The target is a DUF1641 domain-containing protein from Enterobacterales, and the sequence used may be just one domain of it. Its binding site is mostly helical, with methionines, leucines and a tryptophan lying near several acidic side chains. The binder is a nanobody, numbered sequentially along its chain rather than by an antibody scheme.

Target sequence: MPAADIDVMWTKLLKEDAGSRKMILEEIHELIRDGEIETAKGMLRTLIKVTCGFPAISNEVGRNSKSIMRMLSPDTDPGVKAFMAVVKAAERQSLKML

Starting nanobody: QVQLVESGGGLVQTGGSLRLSCAASGRTSSINAMGWFRQAPGKEREFVSSISKAGVVTFYANSVKGRFTISRDNAKNTVYLQMNSLKAEDTAVYYCAALTDPMGIWFDEKSYDYWGQGTQVTVSS

Folding the sequences together gives this model.
């Protein structure tokens, strides 16, 4: 399946269904609690990409979008404060979508 | 490297139950989701069910919703598929699969990197 079709499928799952967004957010929180940070980063990046977009997160946390995308890239080690600020912003933005 | 070993397949009558297990070994920390697929004779392999790493998110094919339940025991690196109310059309080789790409789609076969050798489930009428 082409990458664009994958994004369309994730968008349908997450952008249109608040219940699914809540479940993905809960999965992310459990991953963070378990120390599974690489998986949490990937899921968080997908959630942001297909729901609110990086500009919304950028505006809320005061960091440019490229810096946020790099923070969520594989094998990066962002500071805890910066990472958690992005997690909280994604959660707030996801709840705003209804 | 990840290795997956399925077990629990067999012959069962229509309406019966089976429980499949899939034990993962090797670099299991790299696994982001696990799933079950099945292939009946002469048909393409199809998605059955998947479960997220923390176990919070599950997916089911429409043909199995309400009859099959996926679960996992992270301490044992094992995923289970409880199959109830089995039908003749459930007859297939069932494959366990693991997904390591965090951007992968959990119901899309092409997103899965590692596969077990399969276990036969036969439902007799």
């Amino acid at each position: 399946m082409p990458a664009a079709d994958i994004d369309v499928m994730w968008t349908k799952l997450l952008k249109e269904d608040a219940g699914s967004r809540k479940m993905i957010l809960e999965e992310i929180h459990e991953l963070i609690r378990d120390g599974e940070i690489e998986t949490a980063k990937g899921m968080l990046r997908t959630l942001i990409k297909v729901t609110c977009g990086f500009p919304a997160i950028s505006n809320e946390v005061g960091r440019n979008s490229k810096s946020i995308m790099r923070m969520l890239s594989p094998d990066t080690d962002p500071g805890v404060k910066a990472f958690m600020a992005v997690v909280k912003a994604a959660e707030r933005q996801s709840l705003k979508m209804l | 490297q990840v290795q997956l070993v399925e077990s629990g397949g067999g012959l069962v009558q229509t309406g019966g139950s089976l429980r499949l297990s899939c034990a993962a070994s090797g670099r299991t920390s790299s696994i982001n989701a696990m799933g079950w697929f099945r292939q009946a004779p002469g048909k393409e392999r199809e998605f059955v069910s998947s479960i997220s790493k923390a176990g919070v998110v599950t997916f089911y094919a429409n043909s199995v919703k309400g009859r099959f339940t996926i679960s996992r025991d992270n301490a044992k690196n094992t995923v289970y598929l409880q199959m109830n109310s089995l039908k003749a059309e459930d007859t297939a080789v069932y494959y366990c699969a693991a997904l390591t790409d965090p951007m992968g789609i959990w119901f899309d076969e092409k997103s899965y990197d590692y596969w077990g050798q399969g276990t036969q489930v036969t439902v007799s009428s």

All structures and binding changes here come from computer prediction, with nothing measured at the bench. Each round mutates the baseline, the best design so far, and is compared with it.

What does p.Asn32His/p.Lys53Asn/p.Ala54Asn/p.Asp108Tyr do to the starting nanobody? Predicted affinity falls sharply. In the baseline, Asn32 in CDR1 hydrogen-bonds to target Thr39, Lys53 in CDR2 forms a salt bridge with target Glu36, Ala54 lies against target Glu27 and Leu31, and Asp108 in CDR3 only grazes the target. The variant cannot be placed reliably, and no single mutation can be blamed.

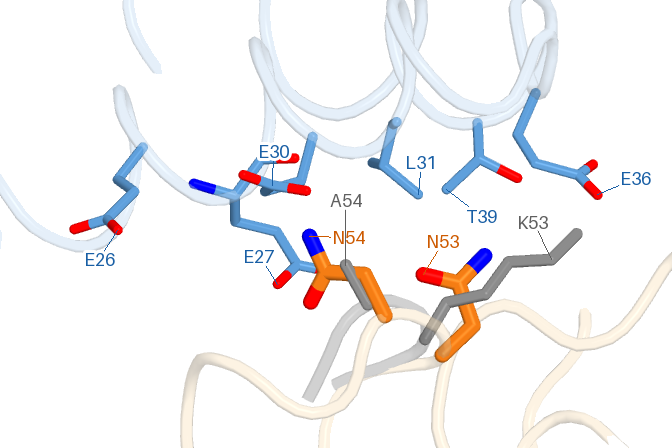
The p.Lys53Asn and p.Ala54Asn mutations, laid onto the earlier pose near target Glu27, Leu31 and Glu36, with old side chains gray, new ones orange and target residues blue. Only one of the repeated predictions is pictured each time, with dashes for its possible hydrogen bonds; only those that persist from model to model count as bonds in the text.

How does p.Lys53Arg fare? It makes predicted affinity fall. Besides its salt bridge, Lys53 rests against target Leu31 and Thr39 and shares a backbone hydrogen bond with target Glu27. Arginine keeps the charge but leaves the pose uncertain, suggesting that the shape of the side chain matters too.

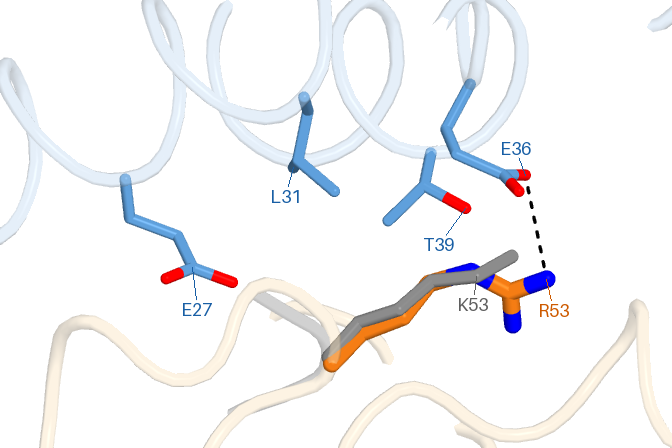
The p.Lys53Arg mutation with target Glu27, Leu31, Glu36 and Thr39.

What follows from p.Ser29Phe/p.Ser52Leu/p.Gly55Gln/p.Phe107Leu? Predicted affinity falls, and the pose is unresolved. Binder Ser29 and Gly55 sit at the fringe, whereas Ser52 hydrogen-bonds to target Glu27 and Phe107 leans on target Met9. Leucine cannot supply the serine's hydroxyl, a plausible cost, though the other mutations may contribute.

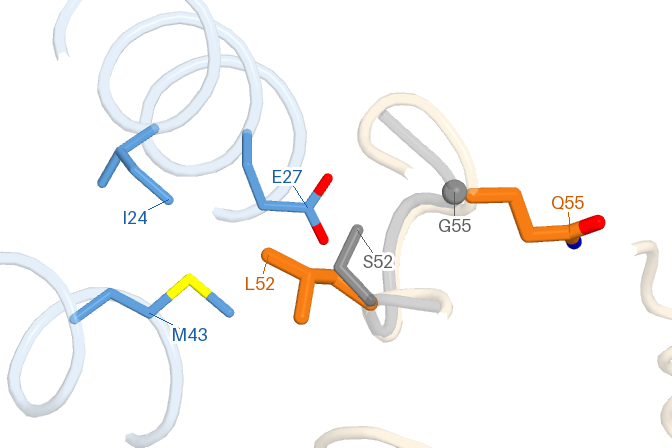
The p.Ser52Leu and p.Gly55Gln mutations near target Ile24, Glu27 and Met43.

What about p.Phe107Tyr, in CDR3? Predicted affinity holds about steady, so the baseline stays. Either ring meets target Met9, and the added hydroxyl finds no partner on the target. Nearby, binder Ile105 loses target Trp10, and binder Trp106 loses target Ile24 and Met43, at no evident net cost.

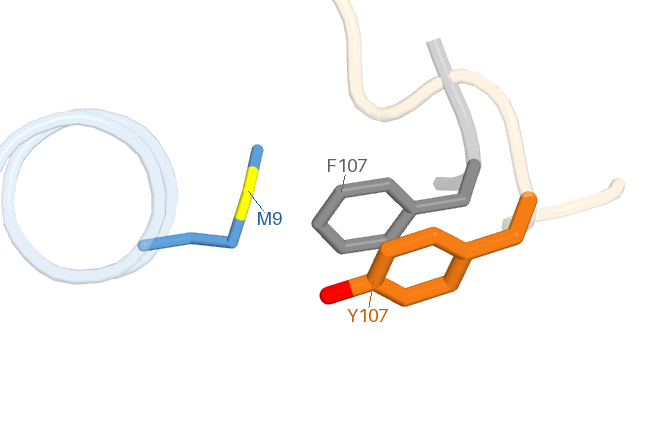
The p.Phe107Tyr mutation beside target Met9.

What does p.Lys53Asn do alone? The fall in predicted affinity is steep, and no dependable pose emerges. Short, neutral asparagine cannot form the salt bridge to target Glu36 and offers less hydrocarbon to target Leu31. This mutation would be enough to account for the first round's result.

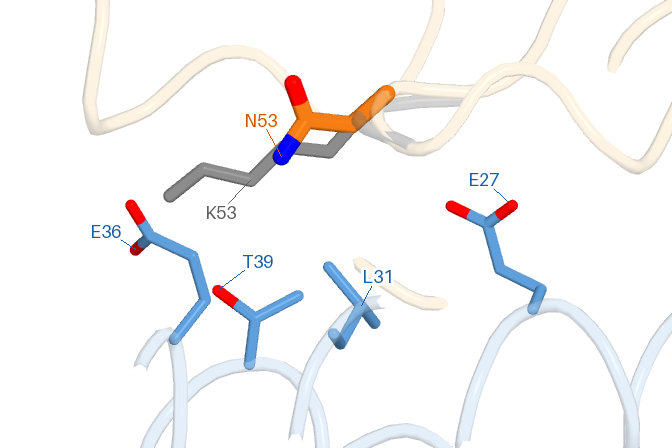
The p.Lys53Asn mutation with target Glu27, Leu31, Glu36 and Thr39.

How does the nanobody respond to p.Ala54Arg/p.Gly55Leu/p.Ile105Val/p.Asp108Gly? Predicted affinity falls a long way. Larger side chains at 54 and 55 may crowd the helix around target Glu27, while valine shortens a side chain that touches target Ile6, Met9 and Trp10. Without a trustworthy pose, these remain guesses.

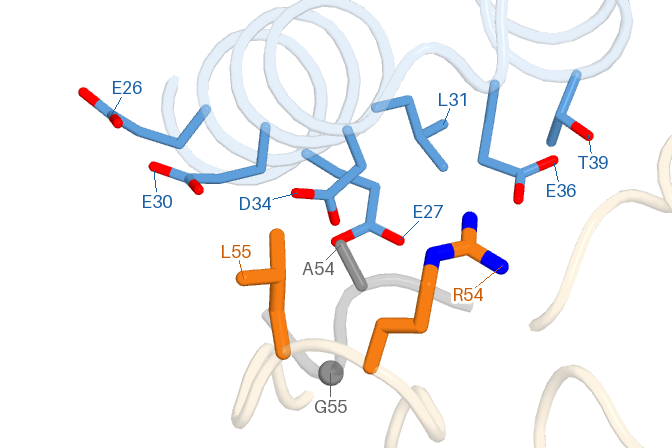
The p.Ala54Arg and p.Gly55Leu mutations near target Glu27, Glu30, Leu31 and Asp34.

What happens with p.Ser52Pro? Predicted affinity falls, with the binder's position left in doubt. Proline removes the hydroxyl that bonds to target Glu27 and constrains the backbone, and either change could unsettle CDR2.

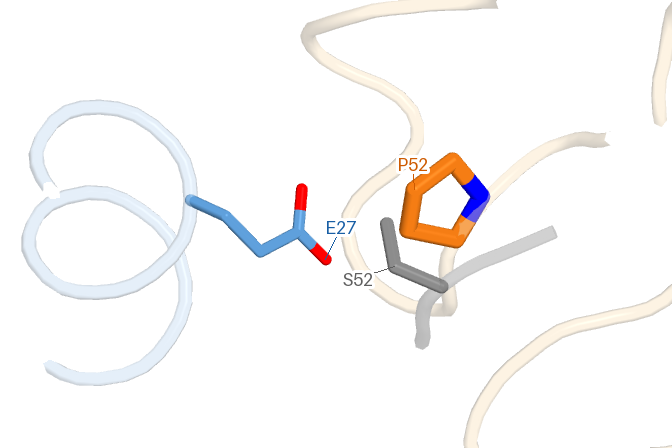
The p.Ser52Pro mutation beside target Glu27.

Where does p.Lys53Tyr/p.Ala54Arg/p.Val56Asn/p.Ile105Met lead? To a large fall in predicted affinity, again without a reliable pose. Tyrosine gives up the charge facing target Glu36, and asparagine replaces a valine that nestles against target Met23, Glu26 and Glu27. Losing Lys53 is a likely cause, given the single substitutions there, but it is not isolated here.

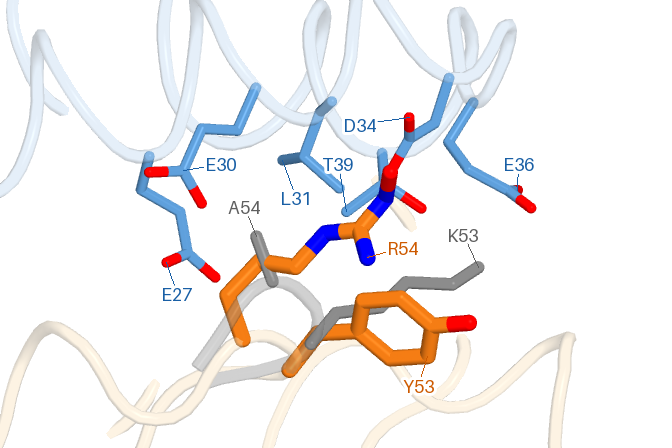
The p.Ala54Arg and p.Lys53Tyr mutations near target Glu27, Leu31, Glu36 and Thr39.

What is the effect of p.Ile105Asn? Predicted affinity rises, and this becomes the baseline. Of the isoleucine's partners, target Ile6, Met9 and Trp10, asparagine keeps only Met9. Binder Met103, however, gains target Trp10 and Met43, while binder Trp106 lets go of target Ile24 and Met43. The benefit may therefore come from CDR3 settling differently, with a flexible methionine fitting the nonpolar surface.

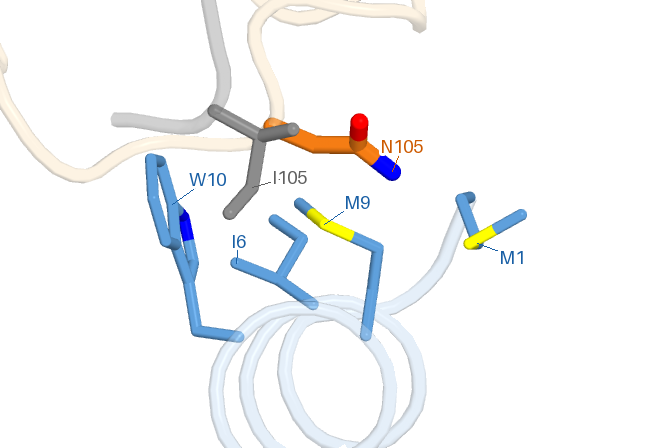
The p.Ile105Asn mutation with target Met1, Ile6, Met9 and Trp10.

What does p.Val56Trp change in CDR2? Predicted affinity barely moves, and valine stays. Tryptophan keeps the contacts with target Met23, Glu26 and Glu27, and reaches target Glu30 with a hydrogen bond. The additions bring no clear gain, perhaps because an exposed glutamate is already well served by water.

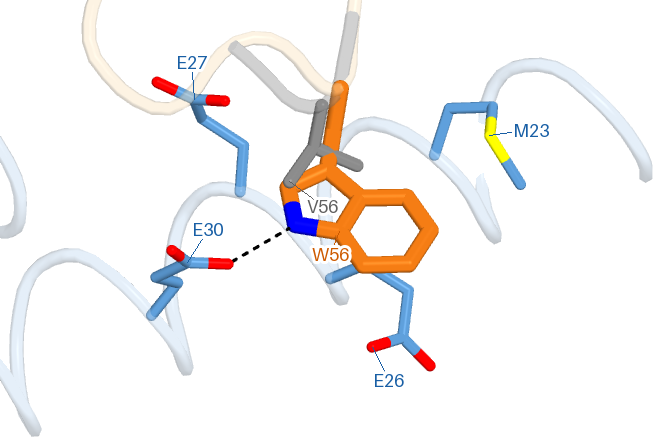
The p.Val56Trp mutation with target Met23, Glu26, Glu27 and Glu30.

And p.Trp106Tyr, in CDR3? It produces a rise in predicted affinity and joins Asn105 in the baseline. Where the tryptophan now touches only target Trp10, tyrosine meets both Trp10 and Met9. Neighbouring Asn105 also gains a hydrogen bond to target Asp7, so the smaller ring may let the loop sit more snugly.

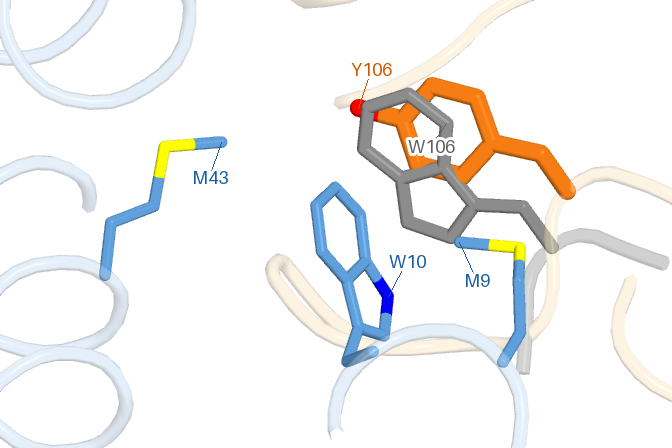
The p.Trp106Tyr mutation with target Met9, Trp10 and Met43.

What comes of p.Ser52Lys/p.Lys53Thr/p.Val56Trp/p.Asn105Ile? Predicted affinity falls heavily, and the pose becomes unreliable. Tryptophan at 56 was tolerated alone, but the other mutations remove the side chains that bond to target Glu27, Glu36 and Asp7. A lysine at 52 apparently does not make up for these losses.

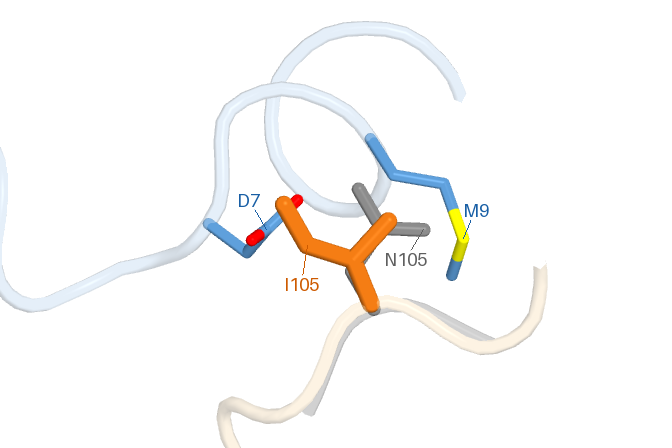
The p.Asn105Ile mutation, laid onto the earlier pose beside target Asp7 and Met9.

How does p.Pro102Val compare? Predicted affinity is essentially unchanged, so the mutation is set aside. This CDR3 proline only brushes target Trp10, Thr39 and Met43, whereas valine sits firmly against target Thr39, Gly42 and Met43. The contacts do not explain why no gain follows.

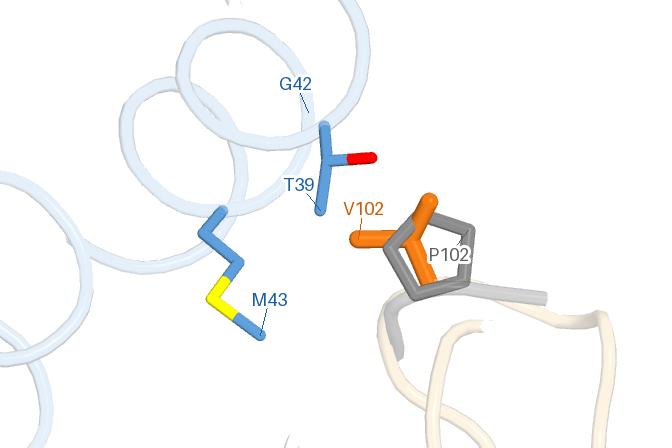
The p.Pro102Val mutation with target Thr39, Gly42 and Met43.

What does p.Val57Ile bring to CDR2? Predicted affinity stays level, and the baseline stands. Valine touches only target Met23, while the longer isoleucine also reaches target Trp10, Ile24 and Glu27. Binder Tyr106 meanwhile loses target Met9, which may offset the extra packing.

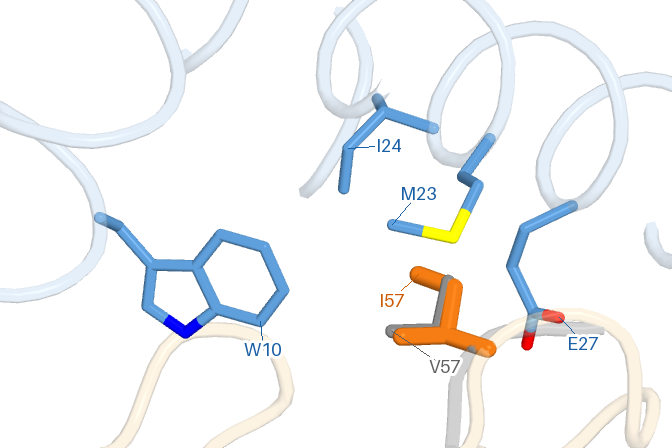
The p.Val57Ile mutation with target Trp10, Met23, Ile24 and Glu27.

What is the result of p.Pro102Tyr/p.Gly104Ser/p.Asn105Leu/p.Tyr106Phe? Predicted affinity falls. Tyr102 meets target Gly42, and Leu105 covers target Ile6, Met9 and Trp10, but the hydrogen bond to target Asp7 is gone. Ser104 lacks the glycine's backbone hydrogen bond to target Trp10, and Phe106 makes no lasting contact. Added nonpolar surface seems a poor trade for those interactions, though the mutations cannot be judged separately.

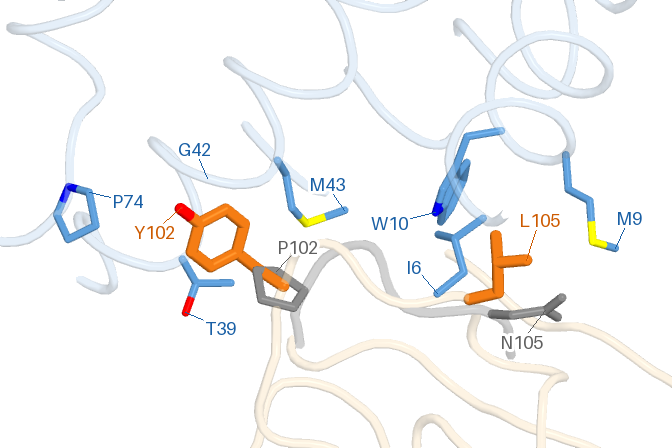
The p.Asn105Leu and p.Pro102Tyr mutations near target Ile6, Met9, Trp10, Gly42 and Met43.

What happens with p.Val56Ile/p.Val57Ile/p.Asp101Arg/p.Pro102Val? Predicted affinity rises, and the whole set enters the baseline. Ile56 trades target Met23 for Glu30, Ile57 spans target Trp10, Met23, Ile24 and Glu27, and Val102 rests on target Gly42 and Met43. Arg101 hydrogen-bonds to the backbone of target Asp5, where the aspartate had no stable partner, and its positive charge may suit this acidic stretch. Binder Lys53 also gains a hydrogen bond to target Thr39. Ile57 and Val102 each made little difference alone, so the gain could come from the other mutations or from the combination.

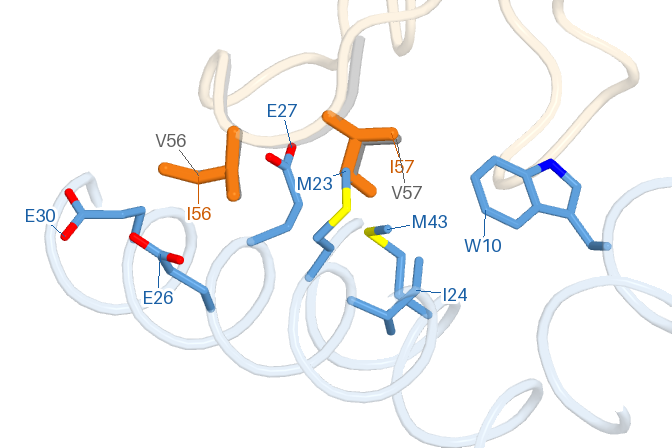
The p.Val56Ile and p.Val57Ile mutations with target Trp10, Met23, Ile24, Glu26, Glu27 and Glu30.

This is the best design overall, carrying p.Val56Ile/p.Val57Ile/p.Asp101Arg/p.Pro102Val/p.Ile105Asn/p.Trp106Tyr. Its predicted affinity is far above that of the start, and its interface is modelled with confidence.

Final nanobody: QVQLVESGGGLVQTGGSLRLSCAASGRTSSINAMGWFRQAPGKEREFVSSISKAGIITFYANSVKGRFTISRDNAKNTVYLQMNSLKAEDTAVYYCAALTRVMGNYFDEKSYDYWGQGTQVTVSS

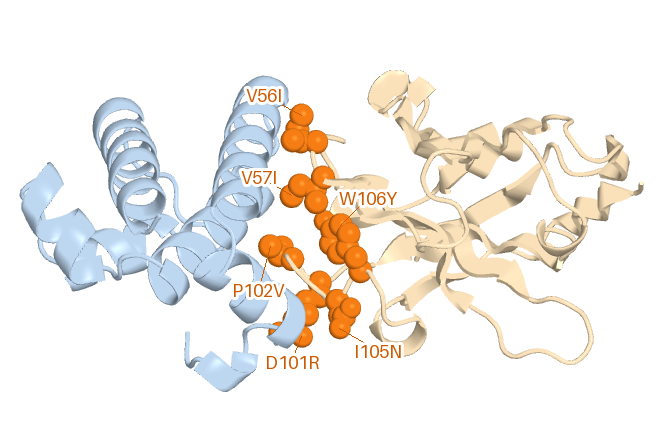
The whole final complex, with the target pale blue, the binder pale orange and the side chains that differ from the start as orange spheres.

For this target, the predictions favor a CDR2 that keeps Ser52 to bond with target Glu27 and Lys53 to pair with target Glu36. Small Ala54 and branched nonpolar residues at 56 and 57 complete that side, while Asn32 in CDR1 bonds to target Thr39. In CDR3, they favor Met103 against target Trp10, Ile24, Met43 and Thr46, Gly104 close to target Trp10, polar Asn105 facing target Asp7, Tyr106 across target Met9 and Trp10, and an aromatic ring at 107. Arg101 and Val102 are favored only as part of a set.

The predictions argue against replacing Lys53, even with arginine, and against proline at 52. Bulky residues at 54 and 55 are suspect, though they appear only alongside other mutations. Extra contact alone is no guide: the computed results favor nonpolar packing that leaves the hydrogen bonds and the salt bridge in place.